A nanobody against reactive intermediate/imine deaminase

The starting design is a 125-residue nanobody that sits against the N-terminal strand of its target, reactive intermediate/imine deaminase, and the loop that follows it. Nothing here has been assayed: all structures and effects on binding are a model's predictions.

Target sequence: MKEVLFSKDAPVPIGPYSQAIKTGNLIFLSGQIGINPSTGSLFTTLEEQFHQIMKNIQAILKISNASLDSIIKTTIFITNMSEFPQINDLYKQYFTSSFPARSTVEVSKLPKSALIEIEAIAWAP

Starting design: EVQLVESGGGVVQPGRSLRLSCAASGFTFSRSMMHWVRQAPGKGLEWIGNITGRDFTEYNPSLKSLVTISRDDSTNTLYLQMNSLRAEDTAIYYCARGLAVIYDGNTPYIRADYWGKGTLVTVSS

In silico complex, binder last:
């Protein structure tokens, strides 16, 4: 069974991808950047982009009655590794129990010149 | 209040074409995944297809060559173009605002939070 999930409270896809695919108990989320879904505009600061990314992820997970604590893996793409300590401070605020498995990678560019992109895998029995 | 109102149904001769409309109000139409679903007399619901964003469409494989879904975000209107109509296309046609598309090995189906009342299309000589 494959479910293509869609939340109006996350940015509408601007290309040939889904916001998320659920198969069995696993939810695979597309990478999110800090776009306000109401305006379509990217926030300018790392902190604003981070908070918006987490809001987008939360909105998508809600379609399957899942939450941020359902996340078992994140991959964080950033354009400046010197921001890693700030990212850790922001990241820890969003999980109430165990933290997800995680990779963090510096890349040369992200869509729309974003500072950060996060993709996630969640488990929702 | 969310409303979806279908129109354009009626009696049409076999082999002809017909375009249905769905007028949407009470929500941000441009940010929604919209679907067409039909129900032939004495049958269950059959998913026709959807549109996400401006032009990302997906169709029921058995209907793919016969239908086209489009949207006009300036008028909050969803469209279904049907070609080469046959008697078996006689049905009530519904538009819906979707949350998920489920693929379980059979014809795909949807989970939706709002449905229109439907418009009847009768294909007969």
């Amino acid at each position: 069974m494959k479910e293509v999930l869609f939340s109006k409270d996350a940015p509408v896809p601007i290309g040939p991808y889904s916001q998320a695919i659920k198969t069995g108990n696993l939810i695979f989320l597309s990478g999110q950047i800090g776009i306000n879904p109401s305006t379509g505009s990217l926030f300018t600061t790392l902190e604003e982009q981070f908070h918006q990314i987490m809001k987008n992820i939360q909105a998508i997970l809600k379609i399957s009655n899942a939450s941020l604590d359902s996340i078992i893996k994140t991959t964080i793409f950033i354009t400046n590794m010197s921001e890693f300590p700030q990212i850790n401070d922001l990241y820890k605020q969003y999980f109430t129990s165990s933290f997800p498995a995680r990779s963090t990678v510096e890349v040369s560019k992200l869509p729309k010149s974003a500072l950060i992109e996060i993709e996630a895998i969640a488990w929702a029995p | 209040e969310v409303q979806l109102v279908e129109s354009g149904g009626g009696v049409v001769q076999p082999g002809r074409s017909l375009r249905l409309s769905c007028a949407a109000s009470g929500f941000t139409f441009s940010r929604s995944m919209m679907h067409w679903v039909r129900q032939a007399p004495g049958k269950g619901l059959e998913w026709i297809g959807n549109i996400t964003g401006r032009d990302f469409t997906e169709y029921n494989p058995s209907l793919k060559s016969l239908v086209t879904i489009s949207r006009d975000d300036s008028t909050n209107t969803l469209y279904l173009q049907m070609n080469s109509l046959r008697a078996e296309d006689t049905a009530i046609y519904y538009c819906a605002r979707g949350l998920a598309v489920i693929y379980d090995g059979n014809t795909p189906y949807i989970r939706a939070d709002y449905w229109g009342k439907g418009t009847l299309v009768t294909v007969s000589s």

Residues are numbered sequentially along each chain, not by an antibody scheme. The binder's CDR3 runs alongside the target strand, with Leu99, Val101 and Tyr103 making backbone hydrogen bonds to target Phe6, Val4 and Lys2, respectively. Binder Arg97 rests against target Lys8, Ile102 against Met1 and Glu3, and Leu99 and Arg111 both reach Ile63 in a target helix. From CDR1 and CDR2, Met33 and Thr52 meet target Phe6, Phe56 covers target Ile14 to Pro16, and Arg31 contacts target Lys8, Val12 and Pro37. Each step mutates the best design so far, called the reference, and is compared with it.

Step 1 is L99Y, and due to this mutation the predicted interaction is reinforced. Tyrosine keeps leucine's backbone bond to target Phe6 and its contact with Ile63, and the larger ring may cover that hydrophobic side chain better. Binder Arg111 also exchanges its hydrogen bond to the Ile63 backbone for a salt bridge with target Glu3, which could contribute. This variant becomes the reference.

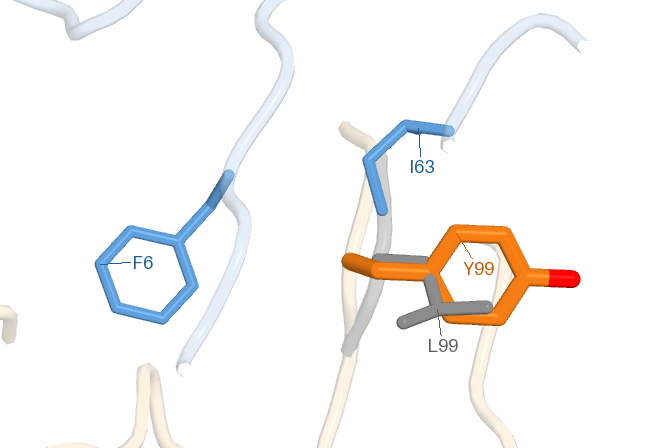
L99Y beside target Phe6 and Ile63, with the old side chain in gray, the new one in orange and target residues in blue. Only one of the repeated predictions is pictured each time, with dashes for its possible hydrogen bonds; some don't hold up in repeat predictions, and the text doesn't count them.

In comparison to the reference, the binder carrying D104W in step 2 shows a large loss of predicted affinity. Asp104 in CDR3 only grazes target Met1, and with tryptophan there the binder cannot be placed reliably. The bulky ring may not fit at the end of the paired strand, but there are no trustworthy contacts to confirm this. Asp104 stays.

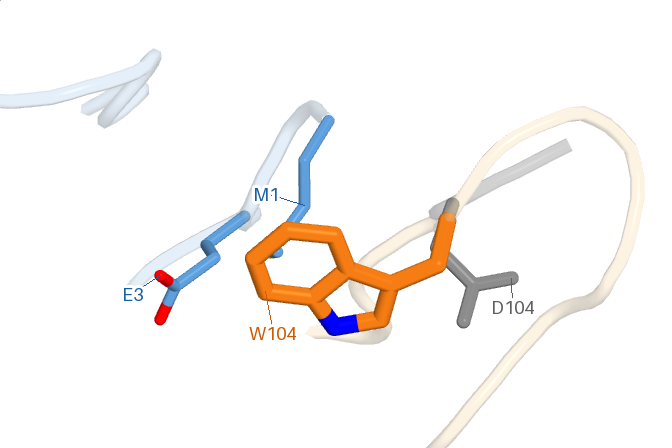
D104W laid onto the earlier design's pose, with target Met1 and Glu3.

For step 3, the calculations indicate that T52V+E58D favors complex formation. In the reference, binder Thr52 lies against target Phe6 and Pro13, whereas valine retains only Phe6. Position 58 has no lasting contact with either side chain, and elsewhere binder Asp104 settles against target Met1. Replacing a hydroxyl with a methyl plausibly suits the aromatic neighbor, though the two mutations are not tested apart. Both are carried forward.

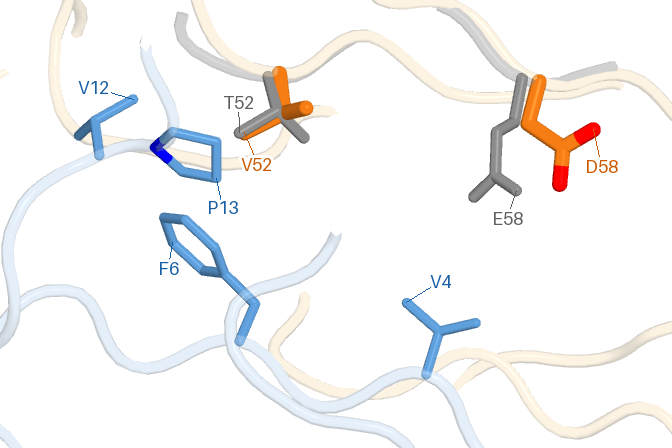
T52V+E58D with target Val4, Phe6, Val12 and Pro13.

In step 4, the predicted effect of F29V+R54E on binding, judged against the reference, is an improvement. Binder position 29 has no stable contact before or after, and Glu54 just brushes target Pro13 where arginine has no regular partner. Binder Arg31 even loses its hydrogen bond to the backbone of target Lys8. The contacts do not explain the gain, and both mutations enter the reference.

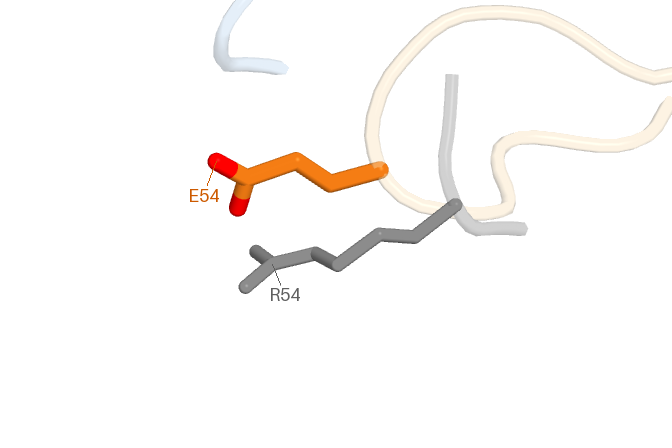
R54E, with no target residue near enough to be drawn.

Step 5 is S32R+Y103R, and due to this pair the modelled interaction is severely undermined. Binder Ser32 lightly touches target Phe6 and Val12, while arginine presses against Lys8, bringing like charges together, and binder Arg97 loses its contact with that lysine. Arg103 keeps the backbone bond to target Lys2 but gives up tyrosine's packing against Lys2 and Val4. Repulsion, lost packing or both could be responsible, and the pair is dropped.

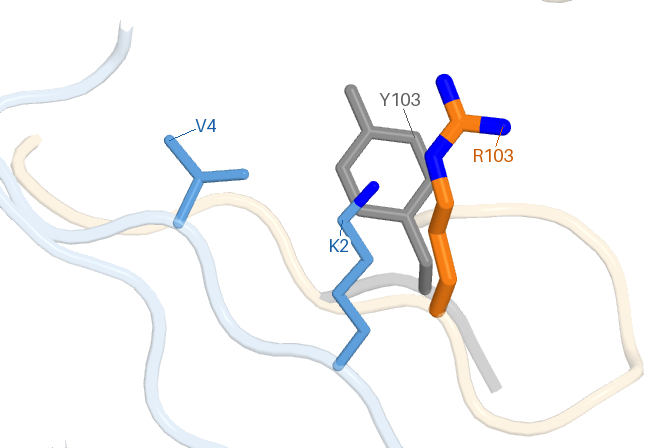
Y103R with target Lys2 and Val4.

Compared with the reference, the binder carrying Y99G in step 6 shows a steep loss of computed affinity. The backbone bond to target Phe6 survives, but glycine has no side chain to lay against Ile63. Together with step 1, this suggests that covering Ile63 matters, although glycine's flexibility may also loosen CDR3. Tyr99 is retained.

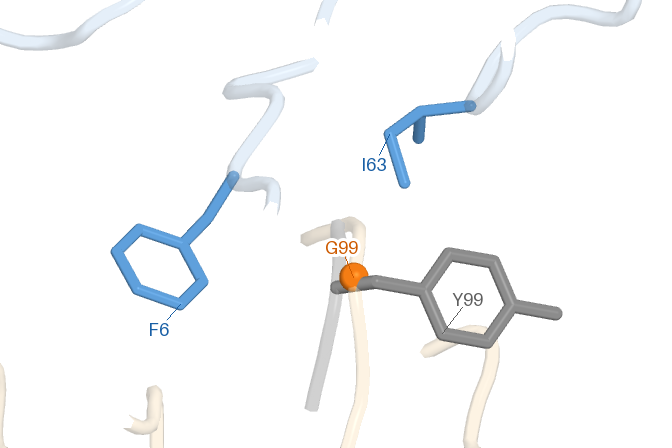
Y99G with target Phe6 and Ile63.

The calculations for step 7 indicate that R97G+R111G strongly disfavors complex formation. In the reference, binder Arg97 lies along target Lys8 and Arg111 forms the salt bridge with Glu3. Without those side chains, no dependable arrangement of the complex emerges. Either contact might be important, or two new glycines might leave CDR3 too mobile. Both arginines stay.

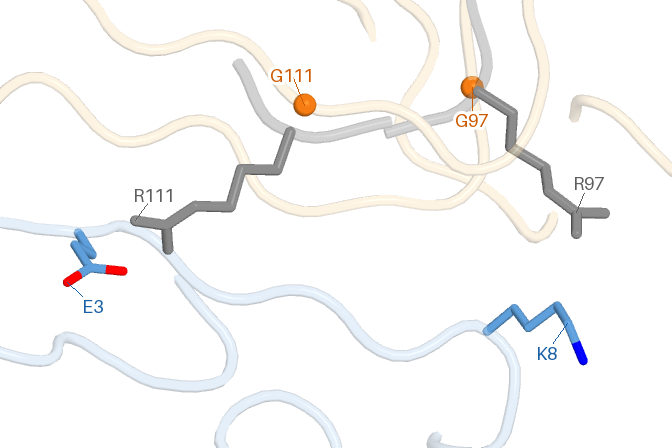
R97G+R111G superimposed on the earlier design's pose, with target Glu3 and Lys8.

The predicted effect of S32A in step 8 is essentially neutral. Serine's glancing contacts with target Phe6 and Val12 shrink to a glancing contact with Phe6 alone. The hydroxyl appears to contribute little, and the reference is unchanged.

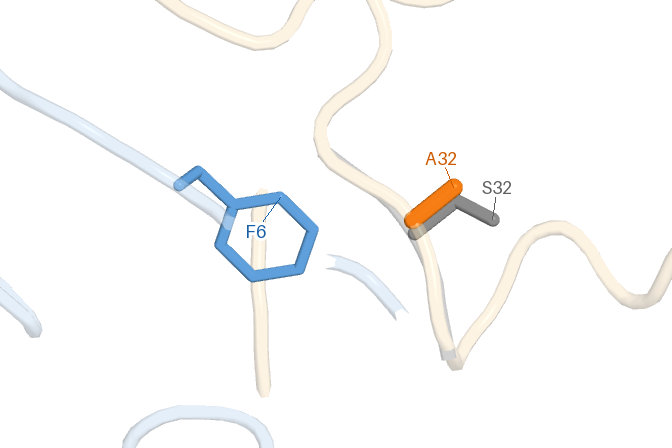
S32A beside target Phe6.

With S30L in step 9, the modelled interaction is largely undisturbed. Serine and leucine alike only skim target Val12, so the added hydrophobic surface in CDR1 seems to find nothing to bury itself against. The mutation is not kept.

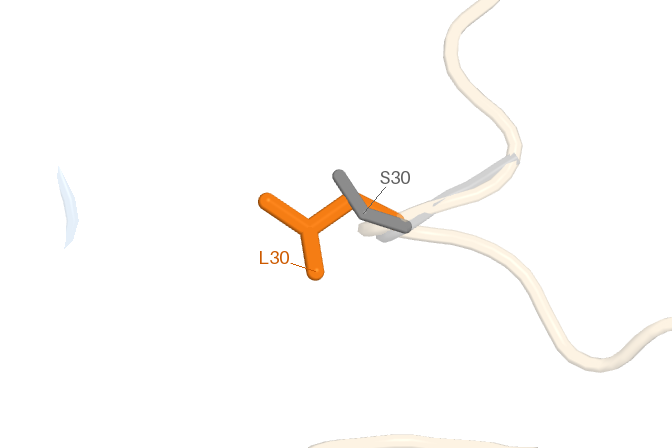
S30L, with no target residue close enough to appear.

In comparison to the reference, the binder carrying G53W+Y103E in step 10 shows a large loss of predicted affinity. Binder Gly53 hardly reaches target Val12 and Pro13, whereas tryptophan packs against both and Phe6, and hydrogen-bonds to the Gly15 backbone. Glu103 keeps the backbone bond and packing with target Lys2 and adds a salt bridge to it, but leaves Val4, which binder Val101 now contacts. Meanwhile, binder Val52 loses target Phe6, Phe56 loses Ile14, and Arg97 loses Lys8. The new contacts may come at the cost of better ones, and neither mutation is adopted.

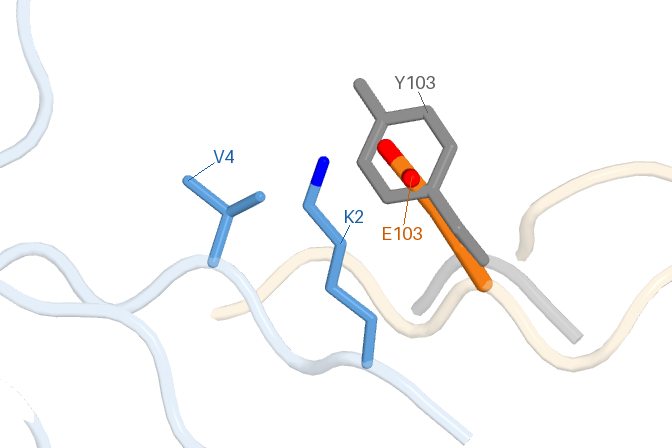
Y103E with target Lys2 and Val4.

In step 11, the calculations indicate that V101I is about neutral toward complex formation. Isoleucine preserves the backbone bond to target Val4 and adds side-chain packing against it. That this brings no clear benefit suggests the position works mainly through its backbone. Val101 remains.

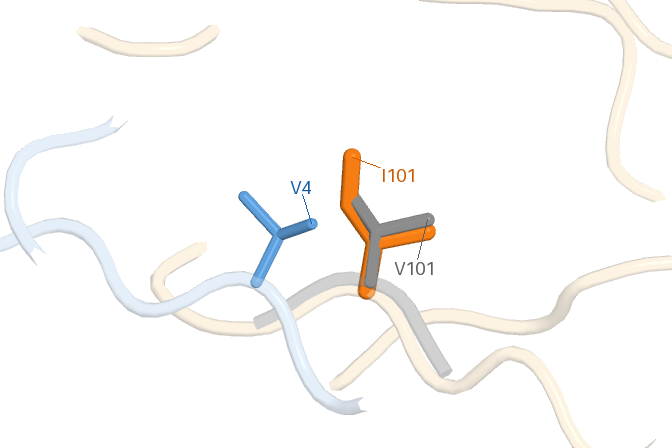
V101I beside target Val4.

The predicted effect of A100I in step 12, judged against the reference, is a sharp reduction in binding. Binder Ala100 makes only faint contact with target Val4 and Leu5, and the isoleucine variant has no well-defined placement. Because the position lies between two residues that bond to the target backbone, a bulky branched side chain may disturb the pairing or the shape of CDR3. Alanine is kept.

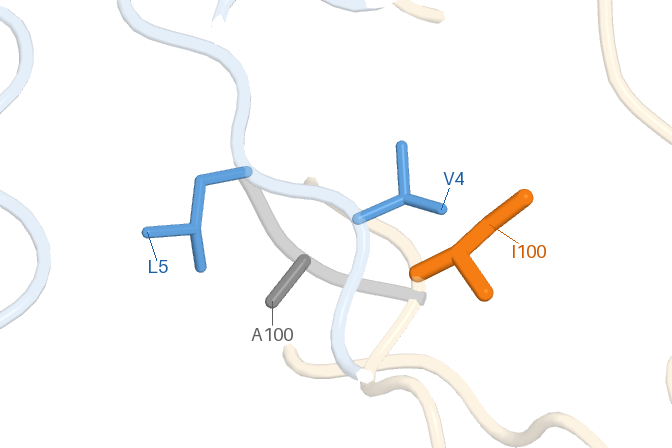
A100I laid onto the earlier design's pose, with target Val4 and Leu5.

Step 13 is F56N, which leaves the predicted interaction about as it is. The phenylalanine in CDR2 lies over target Ile14, Gly15 and Pro16, while asparagine instead hydrogen-bonds to the backbone of Gly15 and Tyr17. This target loop offers both nonpolar surface and accessible peptide groups, and one kind of contact apparently compensates for the other. The reference keeps Phe56.

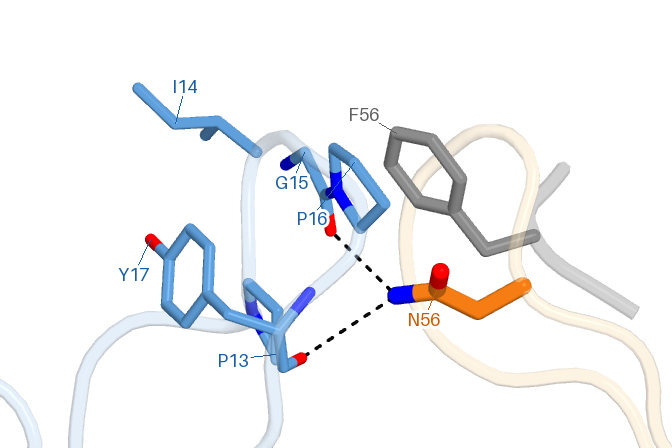
F56N with target Pro13, Ile14, Gly15, Pro16 and Tyr17.

Relative to the reference, the binder carrying I102F+Y109W in step 14 shows a loss of computed affinity. Phe102 rests against target Met1 and Glu3, as isoleucine does, while Trp109 lacks tyrosine's marginal contact with Met1. The salt bridge between binder Arg111 and target Glu3 disappears. The larger rings may disturb that charge pair, though neither can be singled out, and both are discarded.

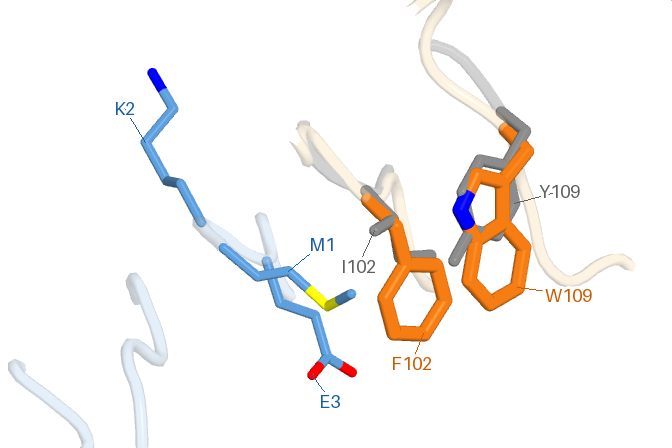
I102F+Y109W with target Met1, Lys2 and Glu3.

For step 15, the calculations indicate that S32V is roughly neutral toward complex formation. Valine brushes target Lys8 as well as serine's neighbors Phe6 and Val12, without firmly engaging any of them. As with alanine, a modest uncharged side chain seems to be tolerated. Ser32 stays.

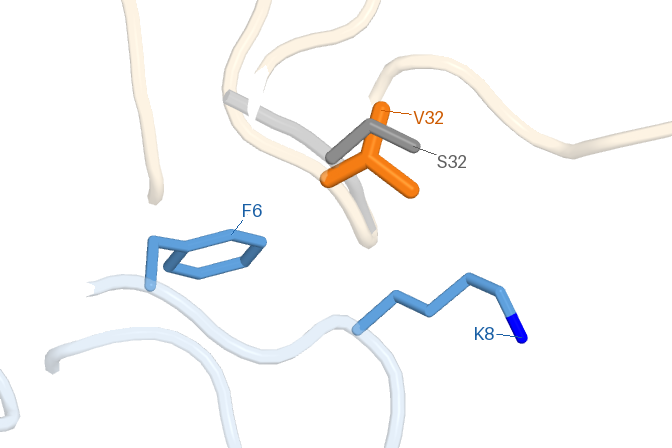
S32V with target Phe6 and Lys8.

In step 16, the predicted effect of S32D+V52I on binding is a reduction. Asp32 sits more firmly against target Phe6 than serine does, and Ile52 extends valine's contact with Phe6 to Val12 and Pro13. A carboxylate is costly to strip of water beside a nonpolar ring, and isoleucine may crowd the target loop, so either could account for the result. The pair is not kept.

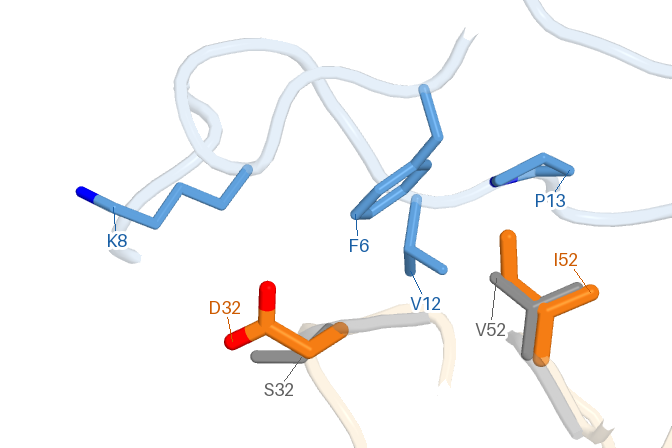
S32D+V52I with target Phe6, Lys8, Val12 and Pro13.

Step 17 is R31I+I102P, and due to these mutations the modelled interaction is greatly undermined. In the reference, binder Arg31 lies against target Ser38 and hydrogen-bonds to its backbone, while Ile102 contacts Met1 and Glu3. The variant's position on the target is uncertain. An isoleucine side chain cannot donate arginine's hydrogen bond, and proline tends to distort a paired strand, so both are plausible causes. The reference stands.

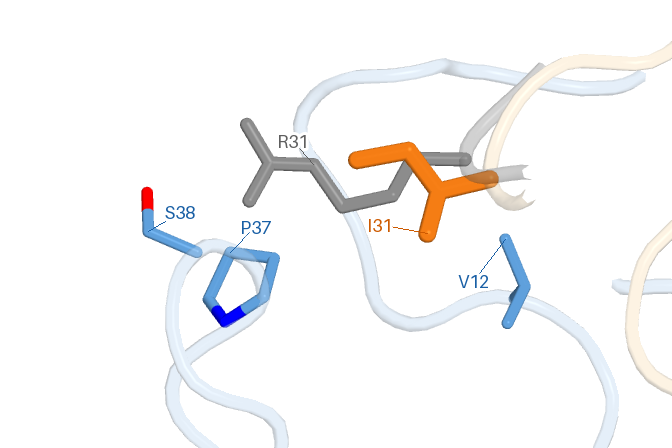
R31I superimposed on the earlier design's pose, with target Val12, Pro37 and Ser38.

The best design overall is the reference established in step 4, carrying F29V+T52V+R54E+E58D+L99Y. It is predicted to bind far better than the starting design, and its interface is modelled with confidence.

Final design: EVQLVESGGGVVQPGRSLRLSCAASGFTVSRSMMHWVRQAPGKGLEWIGNIVGEDFTDYNPSLKSLVTISRDDSTNTLYLQMNSLRAEDTAIYYCARGYAVIYDGNTPYIRADYWGKGTLVTVSS

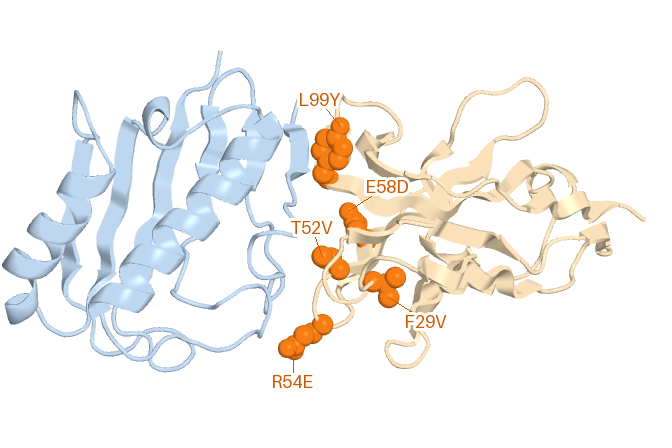
The whole final complex, with the target in pale blue, the binder in pale orange and the side chains that differ from the start as orange spheres.

Against this target, the predictions favor a CDR3 whose backbone at positions 99, 101 and 103 pairs with target Phe6, Val4 and Lys2. Along that stretch they favor tyrosine at 99 to cover target Ile63, a small residue at 100, and either valine or isoleucine at 101. The best design also holds Ile102 against target Met1 and Glu3, Tyr103 over Lys2 and Val4, Arg97 on Lys8, Arg111 paired with Glu3, and Arg31 at Ser38. These five look worth preserving, although each is mutated only alongside another residue.

Around target Phe6, the favored binder surface is nonpolar and moderate in size, with Met33, Val52 and a small uncharged residue at 32. Position 56 can meet the target loop with either an aromatic ring or a hydrogen-bonding amide. The predictions argue against glycine at binder position 99, isoleucine at 100 and tryptophan at 104. Less certainly, since the evidence comes from paired mutations, they also argue against charge at 32 or 103, extra bulk at 52, 53, 102 or 109, and proline within the paired strand.